Interviewer: The target is a bacterial mRNA interferase, with this sequence: MAEIEIWRGDIVLVDLSGALGGEKKNDASIGARPCVVVQNDGGNRASPLTIVAPLNDAKQYKGYPTQVQVTPQDGVQKDCIVDCGHLRNIDRDARIQKWLGRLSAAAMTRVNEALKASLGL

The starting design is a 63-residue minibinder: ETEYFLYFIKDGNEYQADVFFKGGEVTEADIILIKDGKVRPLSKSEIDQDFINISKSLVEKIQ

A model of the two together, with the target as the first chain:
């Protein structure tokens, strides 16, 4: 069982580096970034995998319908972008390092629309 | 500019950094402290040269 129980809308620190397993045993890693869990909770309970949308700095906003602008009022630590255009399917136990918070319900509503845009729905 | 995401331990504390890098230099850095199940952004004054040097060193490892 994973040490960190994840729910849709959680903000988690995810190691998105190309290196897996024991290559990251030192006190530092490259590619560890905040992400929003977007997989449904049935899947989050039943699968070793989950789906996340990474967070980028607000400077990365390009006006795409797949990008959601969020601010600290939404539960993030600075103005940033939820990038629903670059979703990742990840192994929970191998890649999720920390729980960082939870995105507001209002922001998740906007994420839902960005996910529909990203997936052609 | 290229955005890099880093994790490191400094003086026993865990940090996550979102840095921009251009021309061999860190041009912007936003760093959060992760401690006791809580997260807190560092102020600009808290992000001193030691943080910048660690960030630069980590980015250079992937280049």
């Amino acid at each position: 069982m994973a040490e960190i129980e994840i729910w849709r809308g959680d903000i988690v620190l995810v190691d998105l580096s190309g290196a897996l397993g024991g290559e990251k045993k030192n006190d530092a890693s490259i590619g560890a970034r905040p992400c929003v869990v977007v997989q449904n909770d049935g899947g989050n309970r039943a699968s070793p995998l989950t789906i996340v949308a990474p967070l980028n700095d607000a400077k990365q906003y390009k006006g795409y319908p797949t990008q959601v602008q969020v601010t600290p009022q939404d539960g993030v630590q600075k103005d940033c972008i939820v990038d629903c255009g670059h979703l990742r399917n990840i192994d929970r136990d191998a890649r999720i390092q920390k729980w960082l918070g939870r995105l507001s319900a209002a922001a998740m509503t906007r994420v839902n629309e960005a996910l529909k845009a990203s997936l052609g729905l | 500019e290229t955005e890099y995401f880093l994790y490191f331990i400094k003086d026993g504390n865990e940090y996550q950094a979102d840095v921009f890098f251009k021309g061999g230099e860190v041009t912007e850095a936003d760093i959060i402290l992760i401690k006791d199940g809580k997260v807190r952004p560092l102020s600009k004054s808290e992000i001193d040269q030691d943080f910048i040097n660690i960030s630069k060193s980590l980015v250079e490892k992937i280049q």

Where on the target is the site?

Designer: It spans the target's loop from A28 to A32, strand residues including L13 and L100, and a charged region around D57, K59 and K78. All structures and outcomes here are computed predictions, not measurements.

Interviewer: Tell me whether E14V, Q16F and D18H together leave binding better or worse than the start, our first reference.

Designer: Far worse, by prediction, with no reliable pose. In the binder's second strand, E14 and D18 form salt bridges to target K98 and K78, while Q16 touches target L13 and P34. Losing both bridges may matter, but the three effects can't be separated.

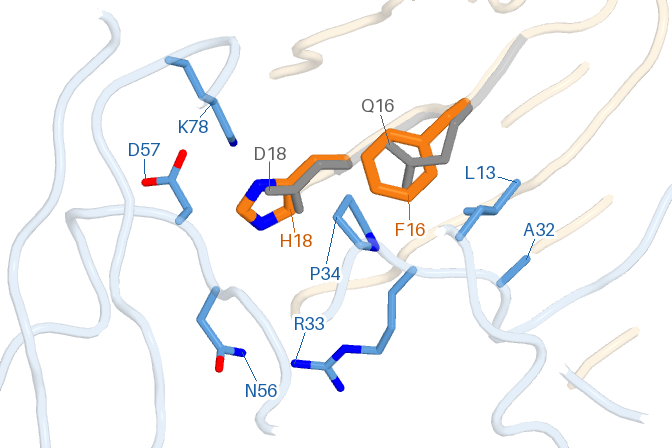
Q16F and D18H overlaid on the reference pose near target L13, P34 and K78, with old side chains gray, new ones orange and target residues blue. In every panel, a dashed line is a polar contact in that particular model; the text counts only contacts that most of the models share.

Interviewer: Where does E14R alone land relative to the reference?

Designer: Far below it, with no dependable modelled complex. Arginine replaces the acid paired with target K98, plausibly turning attraction into repulsion.

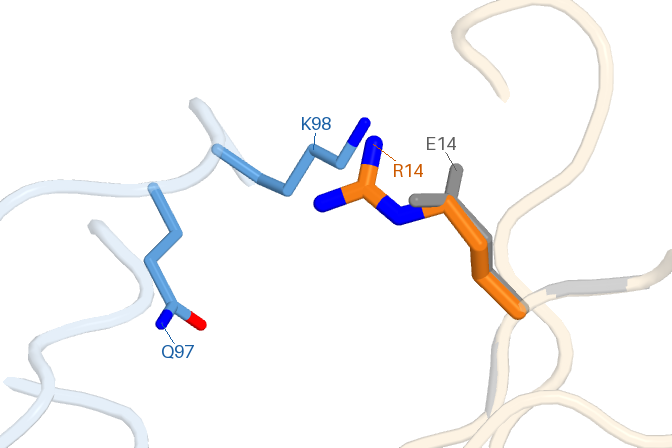
E14R overlaid on the reference pose beside target Q97 and K98.

Interviewer: Does binding get worse or better with F20V, D30A and I32L?

Designer: It is expected to get much worse. Binder F20 rests against target D57 and K59, while third-strand D30 and I32 meet target K78 and Q77. The variant's placement is uncertain, and no single substitution can be blamed.

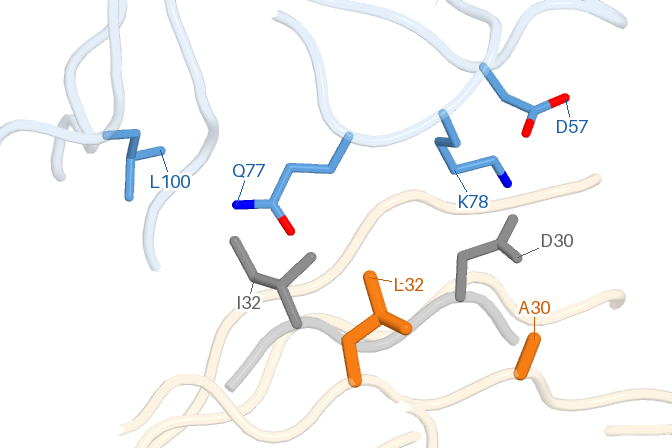
I32L and D30A with target D57, Q77 and K78.

Interviewer: Tell me whether E3L helps or hurts.

Designer: It hurts predicted binding badly, leaving no convincing pose. E3, in the binder's first strand, hydrogen-bonds to target Q60 and the backbone of target D57. Leucine's side chain can make neither bond.

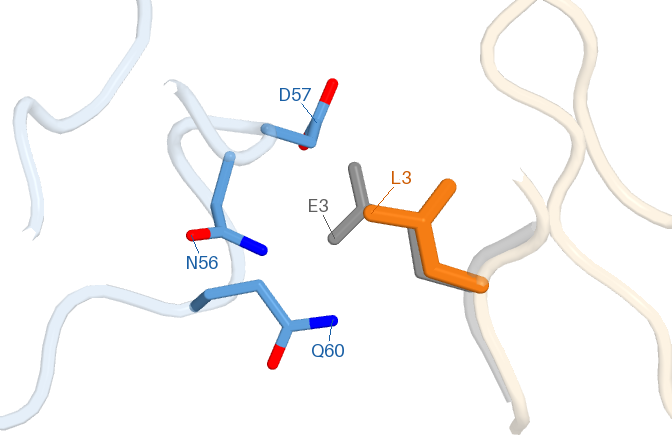
E3L overlaid on the reference pose near target N56, D57 and Q60.

Interviewer: Where does D30E land?

Designer: Far below the reference, without a trustworthy predicted pose. Binder D30 pairs with target K78 but also sits near the target's negative D57. Glutamate keeps the charge and adds a carbon, so the extra length may be the trouble.

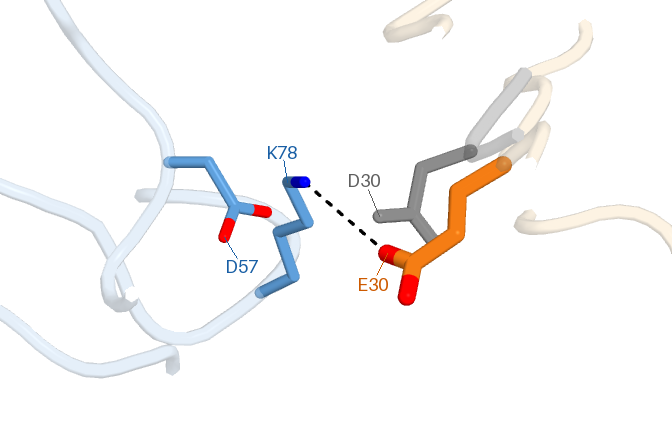
D30E with target D57 and K78.

Interviewer: Is binding worse or better with F5L, L6K and K61Q?

Designer: Far worse, the prediction says, and the pose is unresolved. Binder F5 and L6 lie against target R33 and I30, while binder K61, in the helix, has no steady contact. Losing a ring or putting charge beside isoleucine could each be costly.

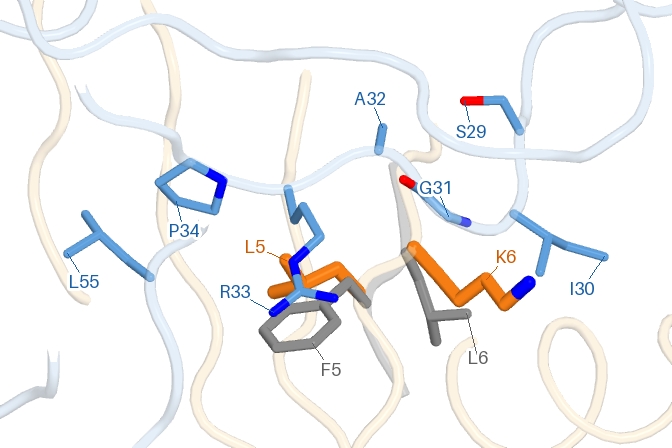
F5L and L6K overlaid on the reference pose near target I30 and R33.

Interviewer: Tell me whether E28D leaves binding better or worse.

Designer: Neither; predicted binding looks about equal, so the reference stays. Binder E28, in the third strand, forms a salt bridge with target K59, which the shorter aspartate hardly reaches. That bridge seems dispensable.

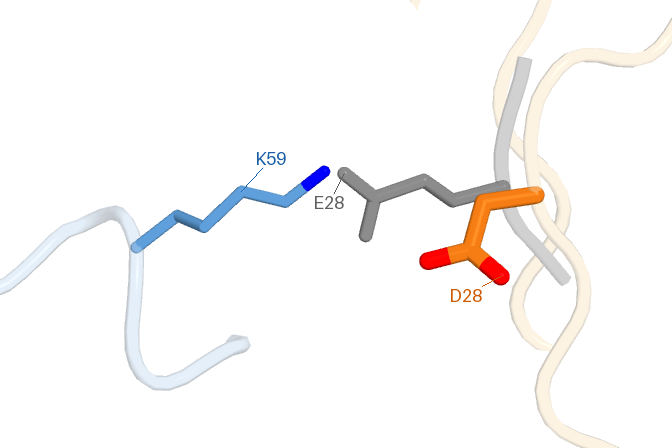
E28D beside target K59.

Interviewer: Where does D30S land?

Designer: Far above the reference in predicted binding, and it becomes the new reference. Serine gives up the salt bridge but still touches target K78, and it probably relieves repulsion from target D57. The binder's first strand also adjusts: F5 switches its backbone pairing from target G31 to I30, and Y4 gains contact with target A28.

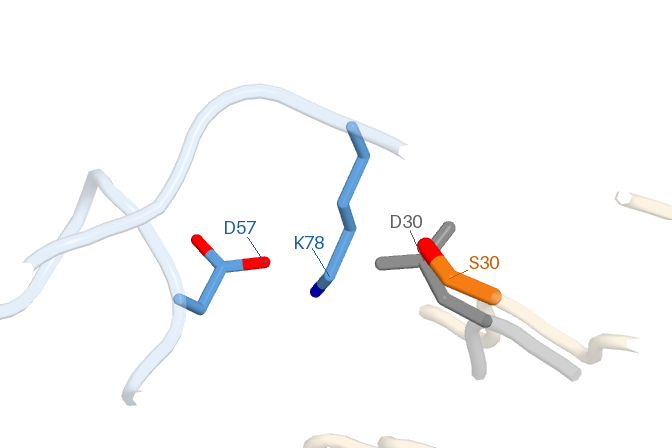
D30S with target D57 and K78.

Interviewer: Does adding L6V, V59I and I62W make binding worse or better?

Designer: Better, as predicted, and all three carry forward. Binder V6 sits against target I30, which L6 only grazes in the reference. In the binder's helix, I59 just brushes that residue, while W62 extends its position's contacts from target I30 alone to K24 and A28 too. The broad ring may cover the loop better, though its share isn't isolated.

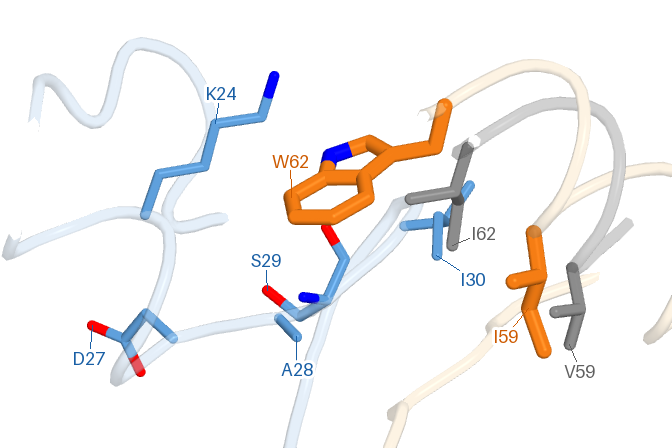
I62W and V59I near target K24, A28 and I30.

Interviewer: Tell me whether Q16V helps or hurts.

Designer: It helps predicted binding and joins the reference. Valine keeps the contact with target L13, losing glutamine's contact with target P34 and its hydrogen bond to the target's A32 backbone. A compact, strand-favoring hydrophobe may suit that leucine better. Binder S30 also gains a hydrogen bond to target K78.

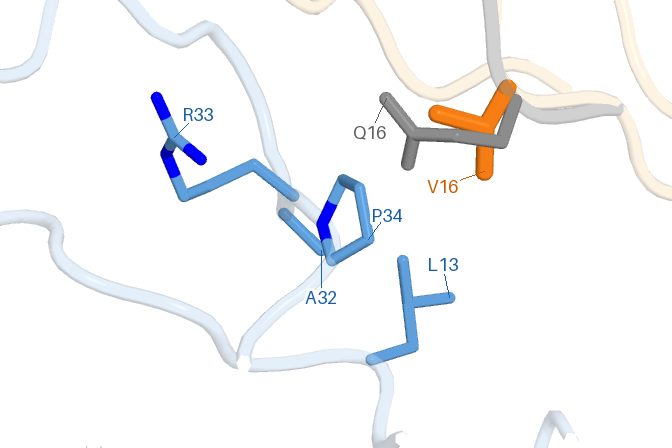
Q16V with target L13, A32 and P34.

Interviewer: Where does V39A land?

Designer: Below the reference, as modelled. V39, in the binder's fourth strand, nestles against target Q77 and L100. Alanine scarcely reaches either, which suggests that this packing is useful.

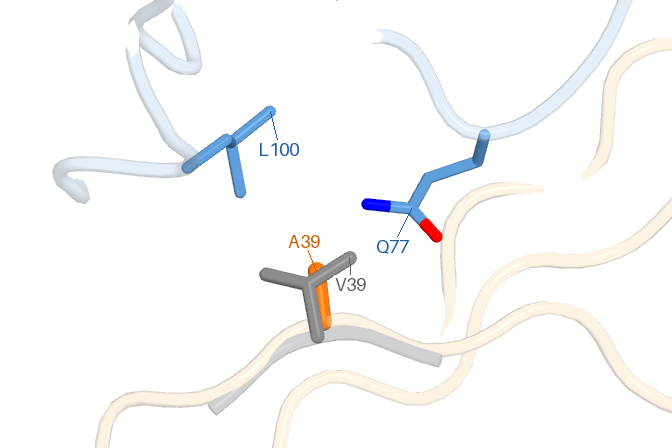
V39A beside target Q77 and L100.

Interviewer: Does binding get worse or better with S30M?

Designer: Much worse, by prediction. Methionine contacts target Q77 and K78 but loses serine's hydrogen bond. The pose shifts, and binder E3 leaves target N56 and D57 for R33 and K78. As with glutamate, a long side chain seems to fit poorly here.

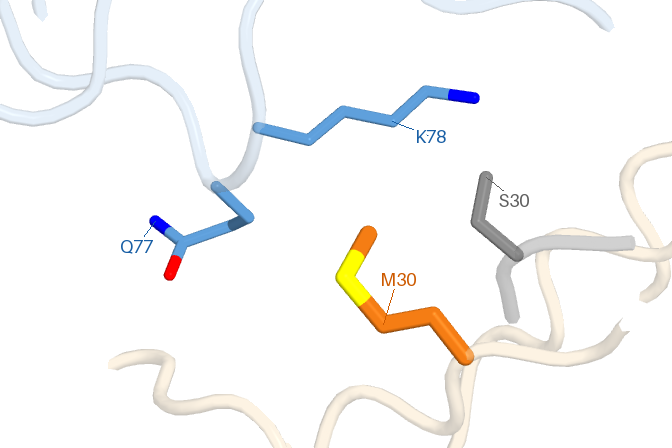
S30M with target Q77 and K78.

Interviewer: Tell me whether E3I leaves binding better or worse.

Designer: Modelled binding is far worse. Glutamate lies against target N56, D57 and Q60, whereas isoleucine keeps only the Q60 contact, without the hydrogen bonds. Binder E1 also loses its salt bridge to target K59. As with leucine, the missing polar tip is a likely cause.

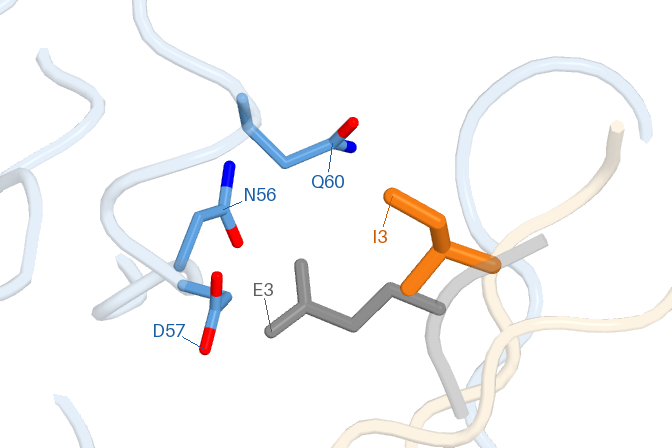
E3I near target N56, D57 and Q60.

Interviewer: Where does the variant with V16Y, F20R and P41A land?

Designer: Far below the reference, with no settled predicted pose. Tyrosine may be too bulky where binder V16 meets target L13, and arginine swaps the ring lying on target D57 and K59 for a positive charge near that lysine. Binder P41, in the fourth strand, only skims target Q77. Any of the three could contribute.

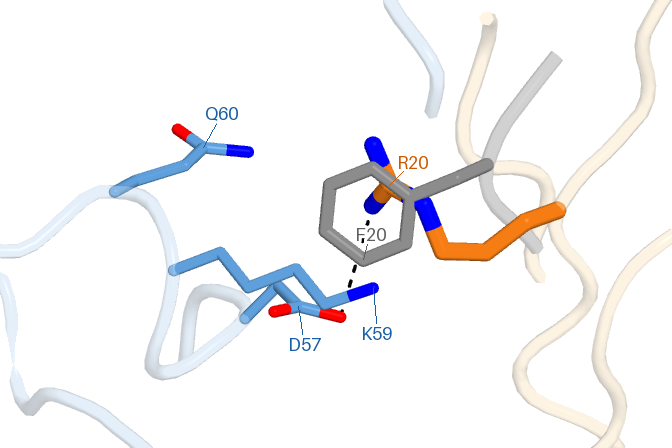
F20R with target D57, K59 and Q60.

Interviewer: Does binding get worse or better with R40Q, P41K and I59K?

Designer: Computed binding gets far worse. Binder positions 40 and 59 remain marginal contacts of target Q77 and I30, while the lysine at 41 meets target Q77 and K78, reaching further than proline. Neighboring lysines might repel, but the contacts don't clearly explain so large a drop.

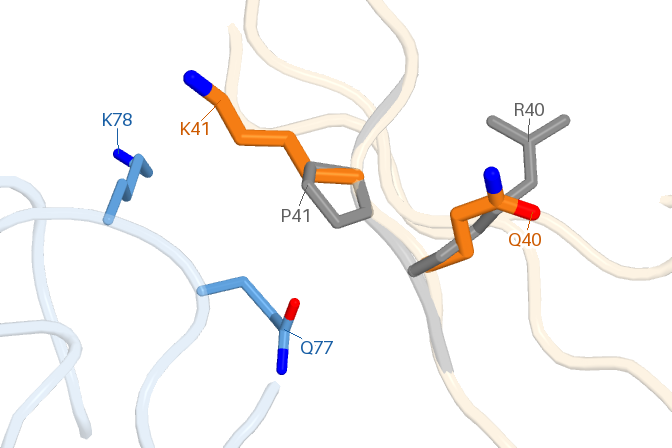
P41K and R40Q with target Q77 and K78.

Interviewer: Tell me whether F5L, F20Y and L58R leave binding better or worse.

Designer: Much worse, the prediction says, and the binder can't be placed with confidence. In the reference, binder F5 contacts target S29, R33, P34 and N56, binder F20 covers target D57 and K59, and binder L58 grazes target I30. Both variants containing F5L fare poorly, hinting that the ring matters, but neither isolates it.

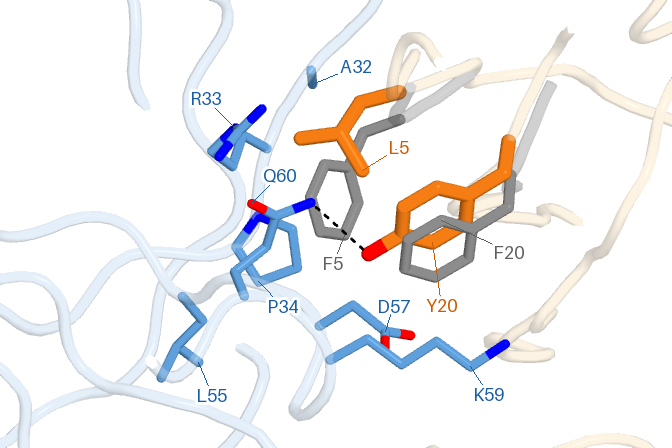
F5L and F20Y near target R33, P34, D57 and K59.

Interviewer: Where does E3R land?

Designer: Far below the reference, with no reliable modelled pose. A positive charge might seem suited to target D57, but arginine's side chain can't accept the hydrogen bonds that glutamate takes from that residue's backbone and from target Q60. Losing them would explain all three substitutions at this position.

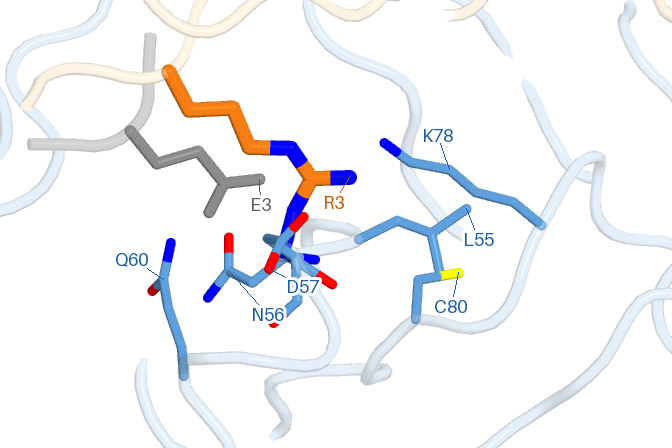
E3R near target N56, D57, Q60 and K78.

Interviewer: Which design is best overall?

Designer: The one carrying L6V, Q16V, D30S, V59I and I62W. It is predicted to bind far better than the start, with a confidently modelled interface. Its sequence is: ETEYFVYFIKDGNEYVADVFFKGGEVTEASIILIKDGKVRPLSKSEIDQDFINISKSLIEKWQ

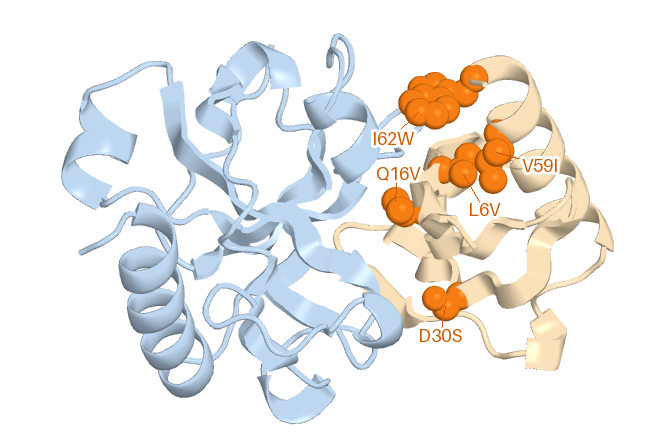
The final complex, with the target pale blue, the binder pale orange and the side chains that differ from the start as orange spheres.

Interviewer: What does this target want from a binder?

Designer: The predictions favor a first strand that pairs backbone to backbone with the target's loop around I30, with binder F5 and Y7 packed alongside. They favor glutamate at binder position 3 to accept hydrogen bonds, glutamate at 14 facing target K98, and a small, neutral serine at 30 beside target K78. Valines at binder positions 16 and 39 suit target L13 and L100, and binder V6, I59 and W62 are favored as a group around target I30.

They argue against hydrophobes or arginine at binder position 3, charge reversal at 14, long side chains at 30, and trimming 39 to alanine. Binder F5, D18 and F20 look worth keeping too, though that evidence comes only from combined substitutions.